# Reading a Nanobody Interface on Bacterial CutA

## The starting design and how it sits

What does this target ask of a binder? The target is CutA, a small bacterial protein associated with tolerance to divalent metal ions.

Target sequence: MDYIQVMTTVPKREDAERISKELLKKRLAACIQFFEVRSLYWWEGKVEESSEYLLLIKTKSKVYGELEKEILSLHPYETPEIIAVPIRGGFSGYLSWIDGEVK

The binder is a nanobody, a single antibody domain that reaches its target mainly through three loops.

Starting binder sequence: QVQLQESGGGTVQPGGSLKLSCSAAPENIISFKVAGWFRQAPGQEREFVAGILKRNGYTYYADSVKGRFTISRDNAMNAVYLQMNSVKAEDTAVYYCAAGRTGFGRHIFRYFDYWGQGTQVTVSS

Residues are numbered straight along each chain, not by an antibody scheme. Everything here, structures and outcomes alike, is computed; no binding has been measured.

How does the starting design sit? Its second loop lies over the end of a target helix and the turn that follows. There the side chain of the binder's Arg55 hydrogen-bonds to the backbone of the target's Leu72, Tyr77 and Glu78, while Asn56 does the same at Leu72 and His75. The binder's Leu53 and Tyr58 cover the target's Pro76, and Lys33, from the first loop, rests against Glu78.

The long third loop crosses the target's strands. The binder's Phe104 and Tyr111 lie against Trp43, Arg106 pairs with Glu52 and Glu81, and Arg110 pairs with Glu48. Gly103 joins Thr79 backbone to backbone.

Each round changes the parent sequence, meaning the best design so far, and is compared with it.

## The third loop across the strands and the turn

What happens if Ile108, in the binder's third loop, becomes threonine: I108T?

Result: I108T is a better predicted binder than the starting design, and it becomes the parent sequence. Ile108 has no steady contact with the target. Thr108 packs on the target's Tyr77, and its side chain hydrogen-bonds to the backbone of Glu78. A likely reason is that threonine brings a hydroxyl group, which isoleucine lacks. The gain outweighs some losses nearby, including the binder's Arg106 pairing with Glu81.

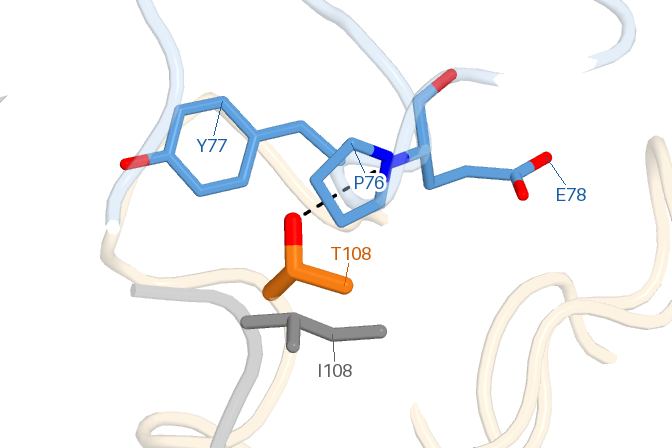
I108T in close-up, with the old side chain in gray, the new one in orange and the target's Pro76, Tyr77 and Glu78 in blue. Only one of the repeated predictions is pictured each time, with dashes for its possible hydrogen bonds; a bond that most other predictions lack is treated as absent in the text.

Two mutations in the same loop come next, F104Y/R110E. One adds a hydroxyl to an aromatic ring; the other reverses a charge. How does the pair fare?

Result: the double mutant is a poorer predicted binder, so the parent sequence stays. In the parent, Phe104 packs on the target's Thr79 and Arg110 forms a salt bridge with Glu48. The model gives no clear placement for the variant, so its new contacts can't be read. Putting a negative charge where a positive one faces Glu48 is a plausible cause, but this round alone can't separate the two mutations.

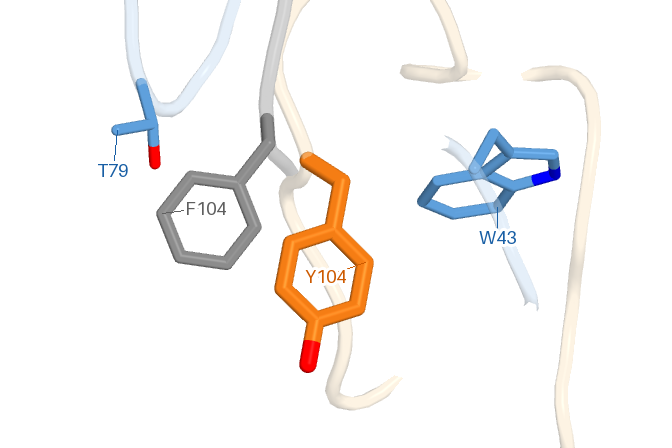
F104Y in close-up, with the target's Trp43 and Thr79.

Can the second and third loops take R55Y/F104T/R106Y together?

Result: no; this is a far poorer predicted binder, and the parent sequence is kept. Arg55 holds the backbone of the target's Leu72, Tyr77 and Glu78. Arg106 pairs with Glu52, hydrogen-bonds to Ser50 and packs on Tyr41 and Tyr77, while Phe104 covers Thr79. The variant finds no clear position on the target. Removing two positive charges and an aromatic ring probably costs a good deal, though the shares can't be divided.

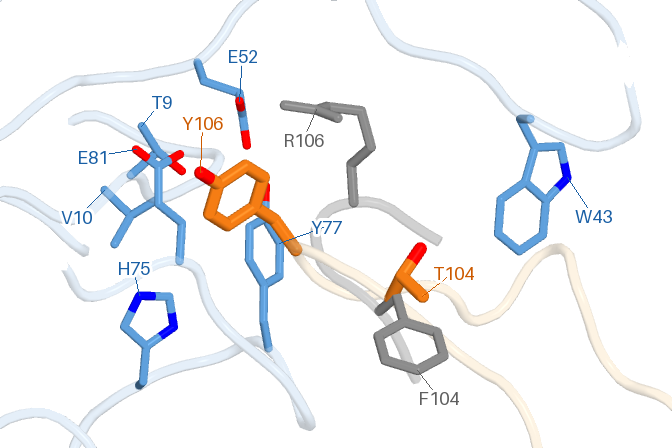
R106Y and F104T laid onto the parent's pose, near the target's Thr9, Val10, Trp43, Glu52, His75, Tyr77 and Glu81.

Now G57D/T108I/Y111D: an acid in the second loop, isoleucine back at 108, and an acid at 111. Better or poorer?

Result: this triple mutant is a poorer predicted binder and isn't carried forward. Gly57 has no steady target contact. Thr108 has its hydrogen bond to the backbone of Glu78, and Tyr111 packs on the target's Trp43. Isoleucine can't replace that hydrogen bond through its side chain, which agrees with the first round, but the two new acids may matter as well. The variant's own contacts remain unclear.

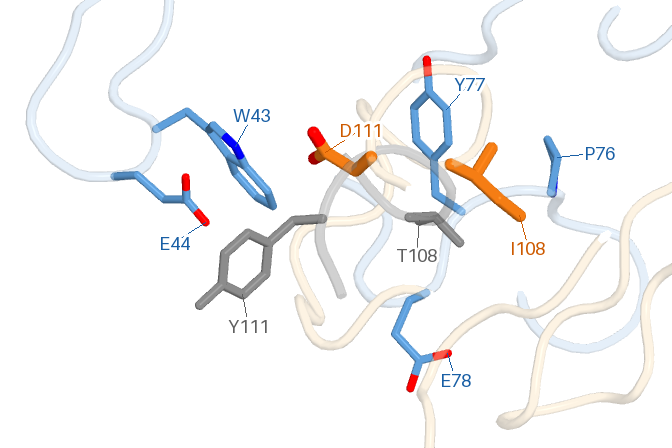
T108I and Y111D in close-up, with the target's Trp43, Glu44, Pro76, Tyr77 and Glu78.

## The second loop over the helix end, with the third loop alongside

Arg55 now changes alone, to a shorter polar residue: R55N. Is polarity enough?

Result: R55N is a poorer predicted binder, and the parent sequence stands. Arg55 reaches the backbone of three target residues, Leu72, Tyr77 and Glu78, and packs on the first and last. Asparagine can also hydrogen-bond, but it is shorter and uncharged, so it probably can't span the same stretch. No reliable contacts can be given for Asn55.

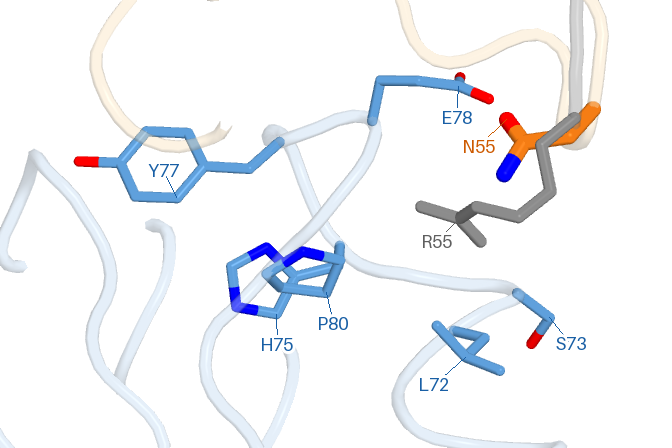
R55N in close-up, with the target's Leu72, Ser73, His75, Tyr77, Glu78 and Pro80.

What if the third loop gains a larger ring but loses its longest reach, in F104W/R106G/R110K?

Result: as a predicted binder the variant is about level with the parent sequence, which is retained. Trp104 packs on the target's Trp43 as well as Thr79. Gly106 keeps only a faint touch on Tyr77, having lost the salt bridge with Glu52, and Lys110 only grazes Tyr41 and Ser50 where Arg110 paired with Glu48. The broader aromatic contact may offset some of the lost charge pairing; the round doesn't test each change separately.

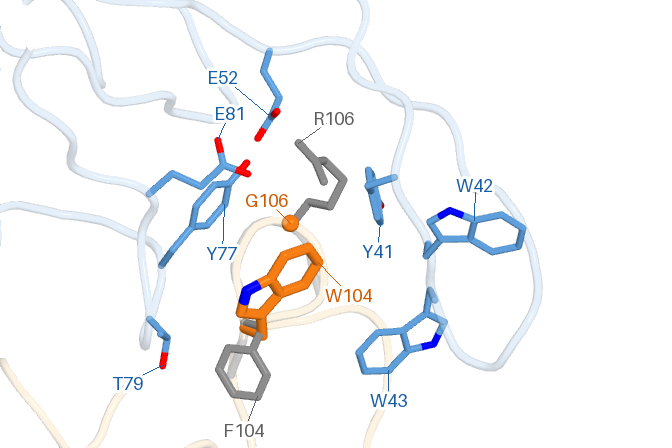
R106G and F104W in close-up, with the target's Tyr41, Trp42, Trp43, Glu52, Tyr77, Thr79 and Glu81.

F104Y returns, this time beside a first-loop mutation: N28P/F104Y. Does the combination shift anything?

Result: there is little to choose between this predicted binder and the parent sequence, so the parent remains. Residue 28 has no steady target contact before or after. Tyr104 still packs on the target's Thr79, as Phe104 does, presumably because both are aromatic and similar in size. Elsewhere, the binder's Tyr60 gains a hydrogen bond to Lys12, while Arg106 no longer packs on Tyr77.

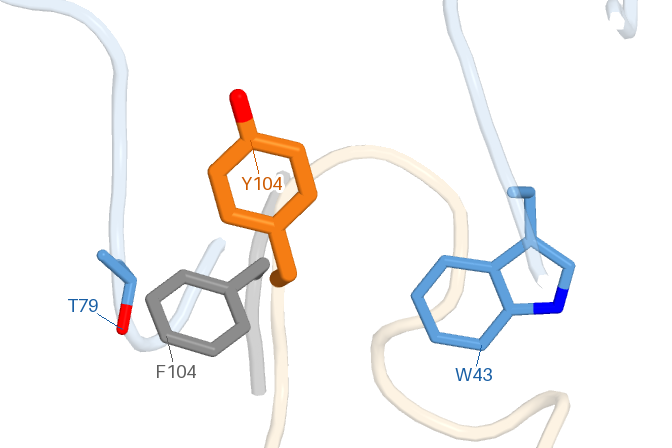
F104Y in close-up, with the target's Trp43 and Thr79.

Back in the second loop, L53I/Y58E reshapes one greasy side chain and swaps an aromatic ring for an acid. What follows?

Result: the pair makes a far poorer predicted binder, and neither mutation is kept. Leu53 packs on the target's Tyr77 and Glu78; Tyr58 packs on Pro76. Glutamate has no ring to lay against that proline, which may be the larger loss, since isoleucine is still nonpolar. That division is a guess, because the two mutations arrive together and the variant's placement is uncertain.

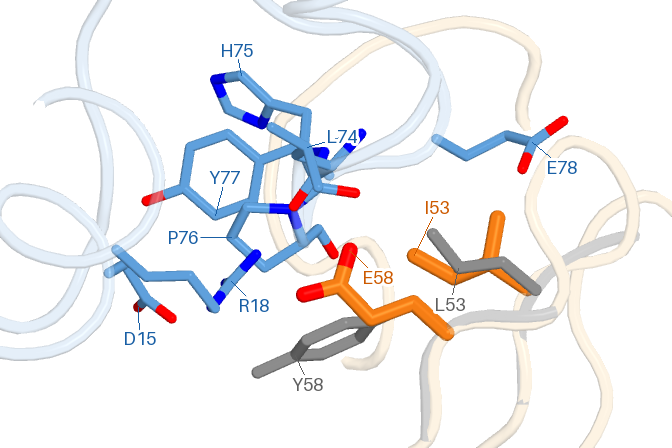
Y58E and L53I laid onto the parent's pose, near the target's Asp15, Arg18, Leu74, His75, Pro76, Tyr77 and Glu78.

## The first loop beside Glu78, and its neighbours

How sensitive is Val34, in the first loop, to one extra carbon: V34I?

Result: V34I leaves the predicted binder about where it was, and the parent sequence is unchanged. Val34 packs on the target's Glu78, whereas Ile34 makes only marginal contact. The binder's Tyr58 gains a hydrogen bond to Asp15. Both side chains are nonpolar and close in size, so a small effect is unsurprising.

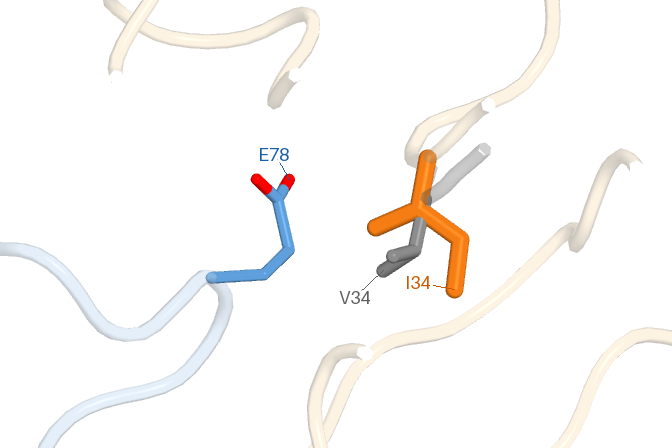
V34I in close-up, with the target's Glu78.

Three mutations now fall across two loops: L53K/G105V/H107L. Does the interface absorb them?

Result: it doesn't; this is a far poorer predicted binder, and the parent sequence continues. Leu53 packs on the target's Tyr77 and Glu78. Gly105 bonds backbone to backbone with Thr79. His107 hydrogen-bonds to Tyr41 and Glu48 and packs on Tyr41 and Trp43. Leucine's side chain can't form hydrogen bonds, so the loss of His107 is one likely contributor. With no clear pose, the other two can't be cleared or blamed.

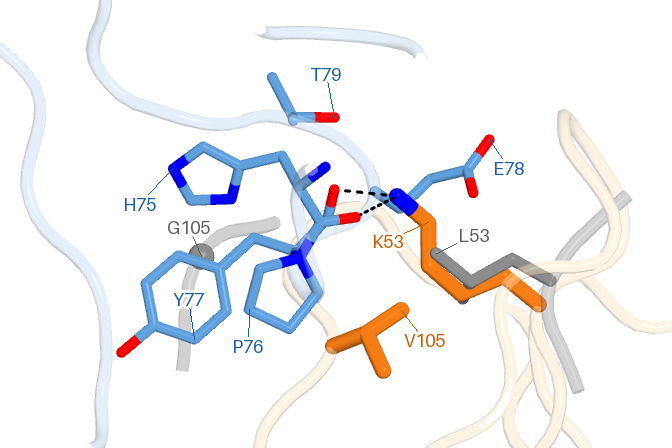
L53K and G105V in close-up, with the target's His75, Pro76, Tyr77, Glu78 and Thr79.

Consider Y60F/T108S/F109S. The first removes a hydroxyl, the second trims a methyl, and the third replaces a ring with a small polar group. What is the sum?

Result: a far poorer predicted binder, so the parent sequence holds. Tyr60 packs on the target's Lys12, Thr108 packs on Tyr77 and bonds to the backbone of Glu78, and Phe109 only just meets Pro76. Serine keeps the hydroxyl at 108, so the loss there, if any, may come from its smaller size. The contacts don't show which mutation does the most harm.

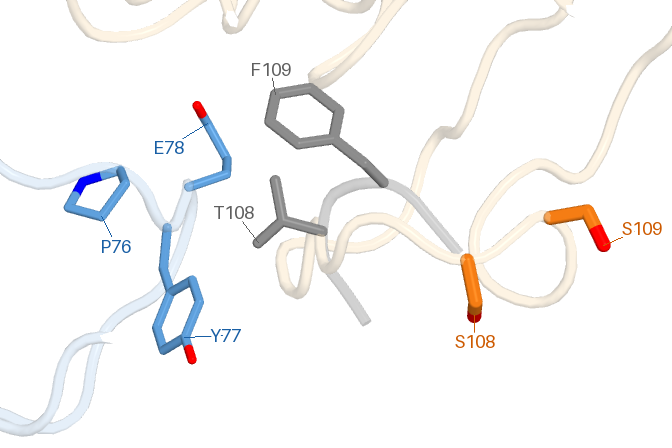
T108S and F109S laid onto the parent's pose, near the target's Pro76, Tyr77 and Glu78.

Tyr58 is tested again, with a partner in the third loop: Y58T/R110N. Can smaller, neutral polar residues serve?

Result: the parent sequence is kept, since this variant is a far poorer predicted binder. Tyr58 lies on the target's Pro76, and Arg110 pairs with Glu48. Threonine has no ring and asparagine no charge, so both contacts are probably weakened. How much each contributes is unknown, and the variant has no dependable placement.

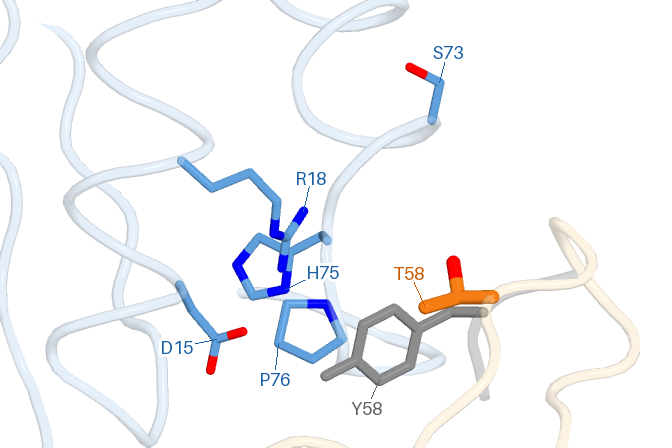
Y58T in close-up, with the target's Asp15, Arg18, Ser73, His75 and Pro76.

Valine has nearly the shape of threonine. What does A35T/T108V do?

Result: the double mutant is a poorer predicted binder and goes no further. Ala35 has no steady target contact; Thr108 has its packing on Tyr77 and its bond to the backbone of Glu78. Valine fills similar space but has no hydroxyl, so the loss of that bond is a reasonable suspect. A contribution from A35T can't be excluded.

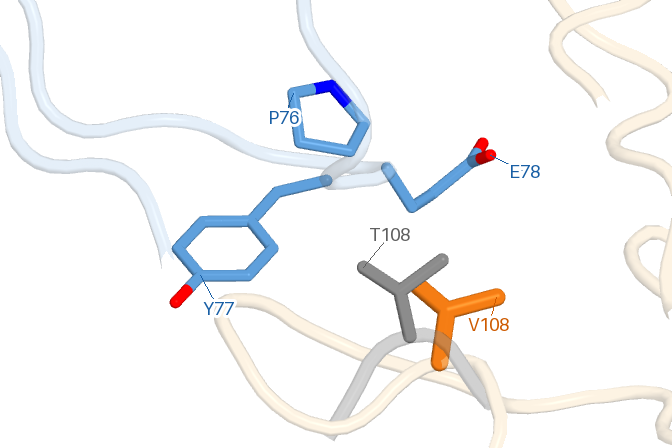
T108V in close-up, with the target's Pro76, Tyr77 and Glu78.

One more first-loop question: can Lys33 become aromatic, K33F?

Result: K33F alone gives a poorer predicted binder, and the parent sequence stays. Lys33 packs on the target's Glu78. Phenylalanine offers bulk but no positive charge beside that acid, which probably explains the drop. Its new contacts can't be read with confidence.

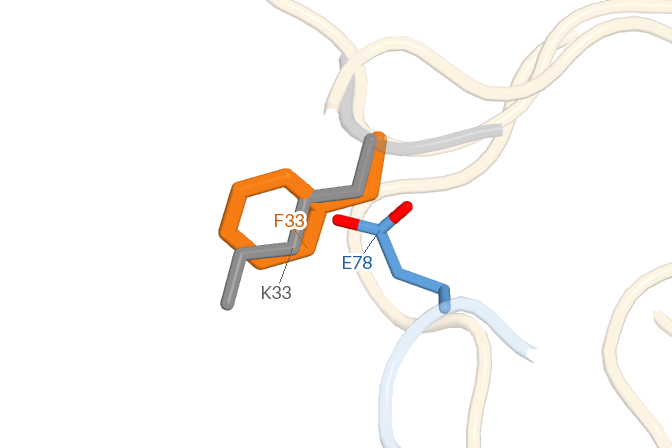
K33F in close-up, with the target's Glu78.

## Supporting residues, the turn and the Glu44 edge

Do residues that don't touch the target matter? I29L/T102G changes one in the first loop and one in the third.

Result: the pair is a better predicted binder, and both mutations enter the parent sequence. Neither position has a steady target contact before or after. Arg55 gains a hydrogen bond to the backbone of the target's His75, and Thr108 now also packs on Glu78. Against that, Gly103 loses backbone bonds to Glu78 and Thr79, and Tyr60 loses its packing on Lys12. These mixed contacts don't explain the improvement.

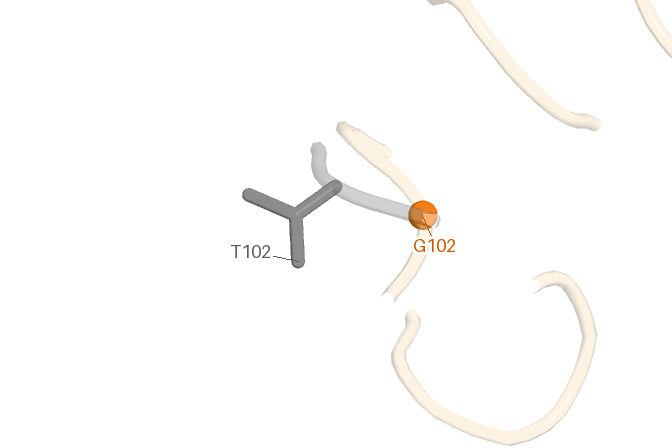
T102G in close-up, where no target residue is near enough to be drawn.

Position 108 gets a longer polar side chain, alongside a first-loop ring: V34Y/T108Q. How do they do?

Result: this is a poorer predicted binder than the new parent sequence, which stays. Gln108 does hydrogen-bond to the backbone of the target's Pro76 and Glu78 and still packs on Tyr77, but not on Glu78. Tyr34 has no steady target contact. Nearby, Arg55 loses its salt bridge with Glu78 and its bond to the backbone of His75. Gln108 is larger than threonine and may disturb this neighbourhood, though Tyr34 could equally be responsible.

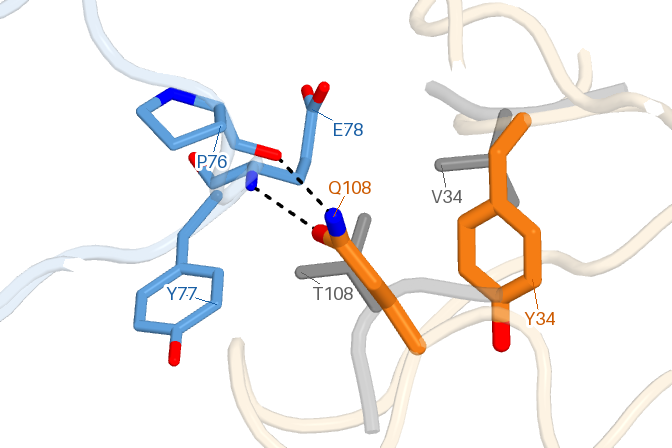
T108Q and V34Y in close-up, with the target's Pro76, Tyr77 and Glu78.

Next, I30S/F104Y/Y111K: a polar residue in the first loop, tyrosine again at 104, and a positive charge at 111. What now?

Result: the triple mutant is a better predicted binder, and all three mutations are carried forward. Ser30, like Ile30, has no steady target contact. Tyr104 packs on the target's Tyr41 and Thr79. Lys111 gives up Tyr111's packing on Trp43 but forms a salt bridge with Glu44. Opposite charges make that exchange a plausible source of the gain, although the round doesn't isolate it. Arg106 also reaches Pro11, while Arg55 loses its salt bridge with Glu78.

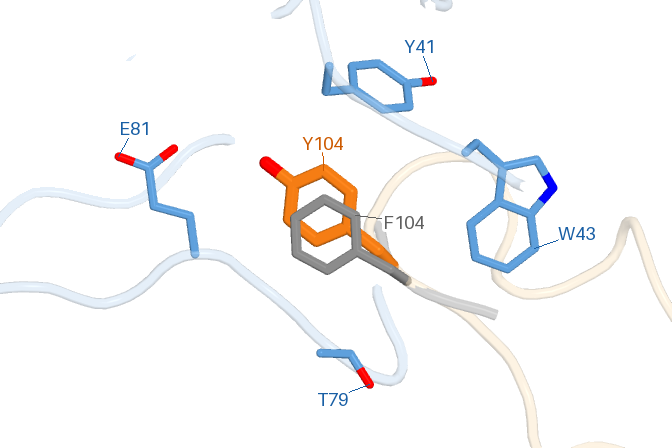
F104Y in close-up, with the target's Tyr41, Trp43, Thr79 and Glu81.

What if the second loop changes at three neighbouring contact points, R55A/N56F/Y58Q?

Result: the change makes a far poorer predicted binder, and the parent sequence is untouched. Arg55 bonds to the backbone of the target's Leu72, His75, Tyr77 and Glu78; Asn56 bonds to that of Leu72, Ser73 and His75; Tyr58 covers Pro76. Alanine and phenylalanine side chains can't form those hydrogen bonds, which is probably a large part of the damage. The modelled variant has no settled position.

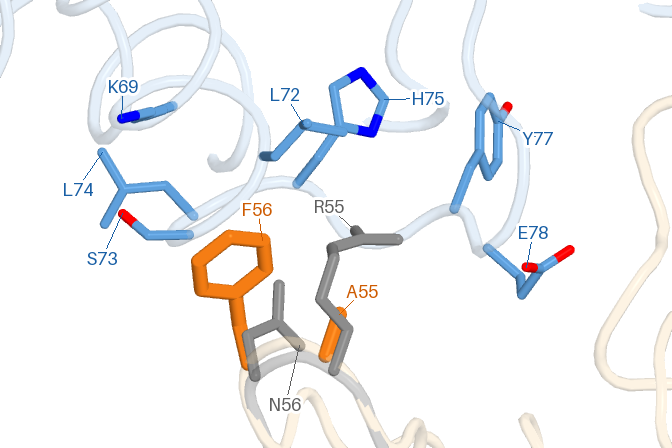
N56F and R55A laid onto the parent's pose, near the target's Lys69, Leu72, Ser73, Leu74, His75, Tyr77 and Glu78.

R110E now returns by itself, in a third loop that already carries Tyr104 and Lys111. Does the setting change the answer?

Result: R110E is a better predicted binder here, and it joins the parent sequence. Arg110 no longer has a steady target contact in this parent, so there is no salt bridge to give up, unlike in the earlier round. Glu110 hydrogen-bonds to the target's Trp43, and Tyr104 now packs on Trp43 too. Glu110 also sits near Glu44, a like charge that should count against it, so the new polar contact probably outweighs that cost.

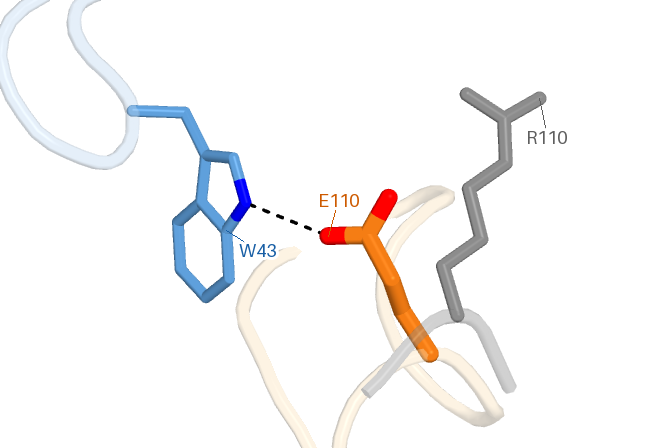
R110E in close-up, with the target's Trp43.

## What this target wants from a binder

The last parent sequence is the overall best, a far better predicted binder than the starting design.

Final binder sequence: QVQLQESGGGTVQPGGSLKLSCSAAPENLSSFKVAGWFRQAPGQEREFVAGILKRNGYTYYADSVKGRFTISRDNAMNAVYLQMNSVKAEDTAVYYCAAGRGGYGRHTFEKFDYWGQGTQVTVSS

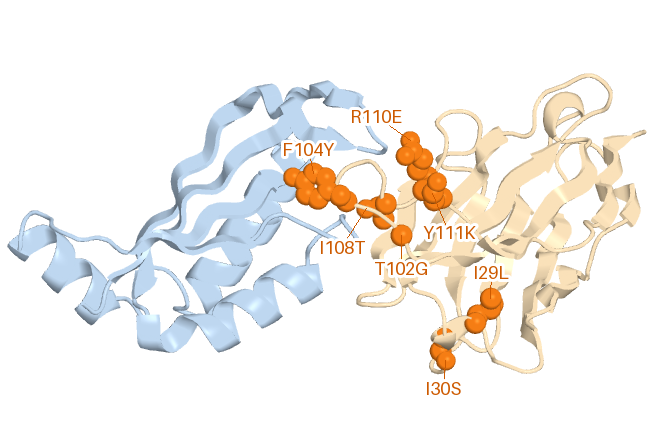
The whole final complex, with the target in pale blue, the binder in pale orange and the side chains that differ from the start as orange spheres.

What do the predictions favor? At the helix end and turn, they favor a long, positively charged side chain at 55 that can hydrogen-bond to the target's backbone; asparagine alone falls short. Asn56 has a similar role, tested only within a group. Lysine suits position 33, beside Glu78. An aromatic ring at 58 suits Pro76: glutamate, threonine and glutamine all appear in far poorer variants, though always with other mutations. Leu53 also looks worth keeping, on equally shared evidence.

At 108, threonine is favored: small, with a hydroxyl. Its advantage over isoleucine is shown directly; serine, valine and glutamine fare worse only in combinations.

Across the strands, position 104 favors an aromatic ring near Trp43 and Thr79. Lysine at 111 suits Glu44, and aspartate there is best avoided, with the caution that both came in groups. His107 and Gly105 are sensible to preserve. Arg106 makes many contacts, yet one variant with glycine there holds level, so its need is less certain.

Position 110 teaches the broadest lesson: the same glutamate appears in a poorer variant and then, in a changed loop, a better one. Charge must be judged with its neighbours. Residues away from the target, such as 29 and 102, may matter too, even when the contacts can't say why.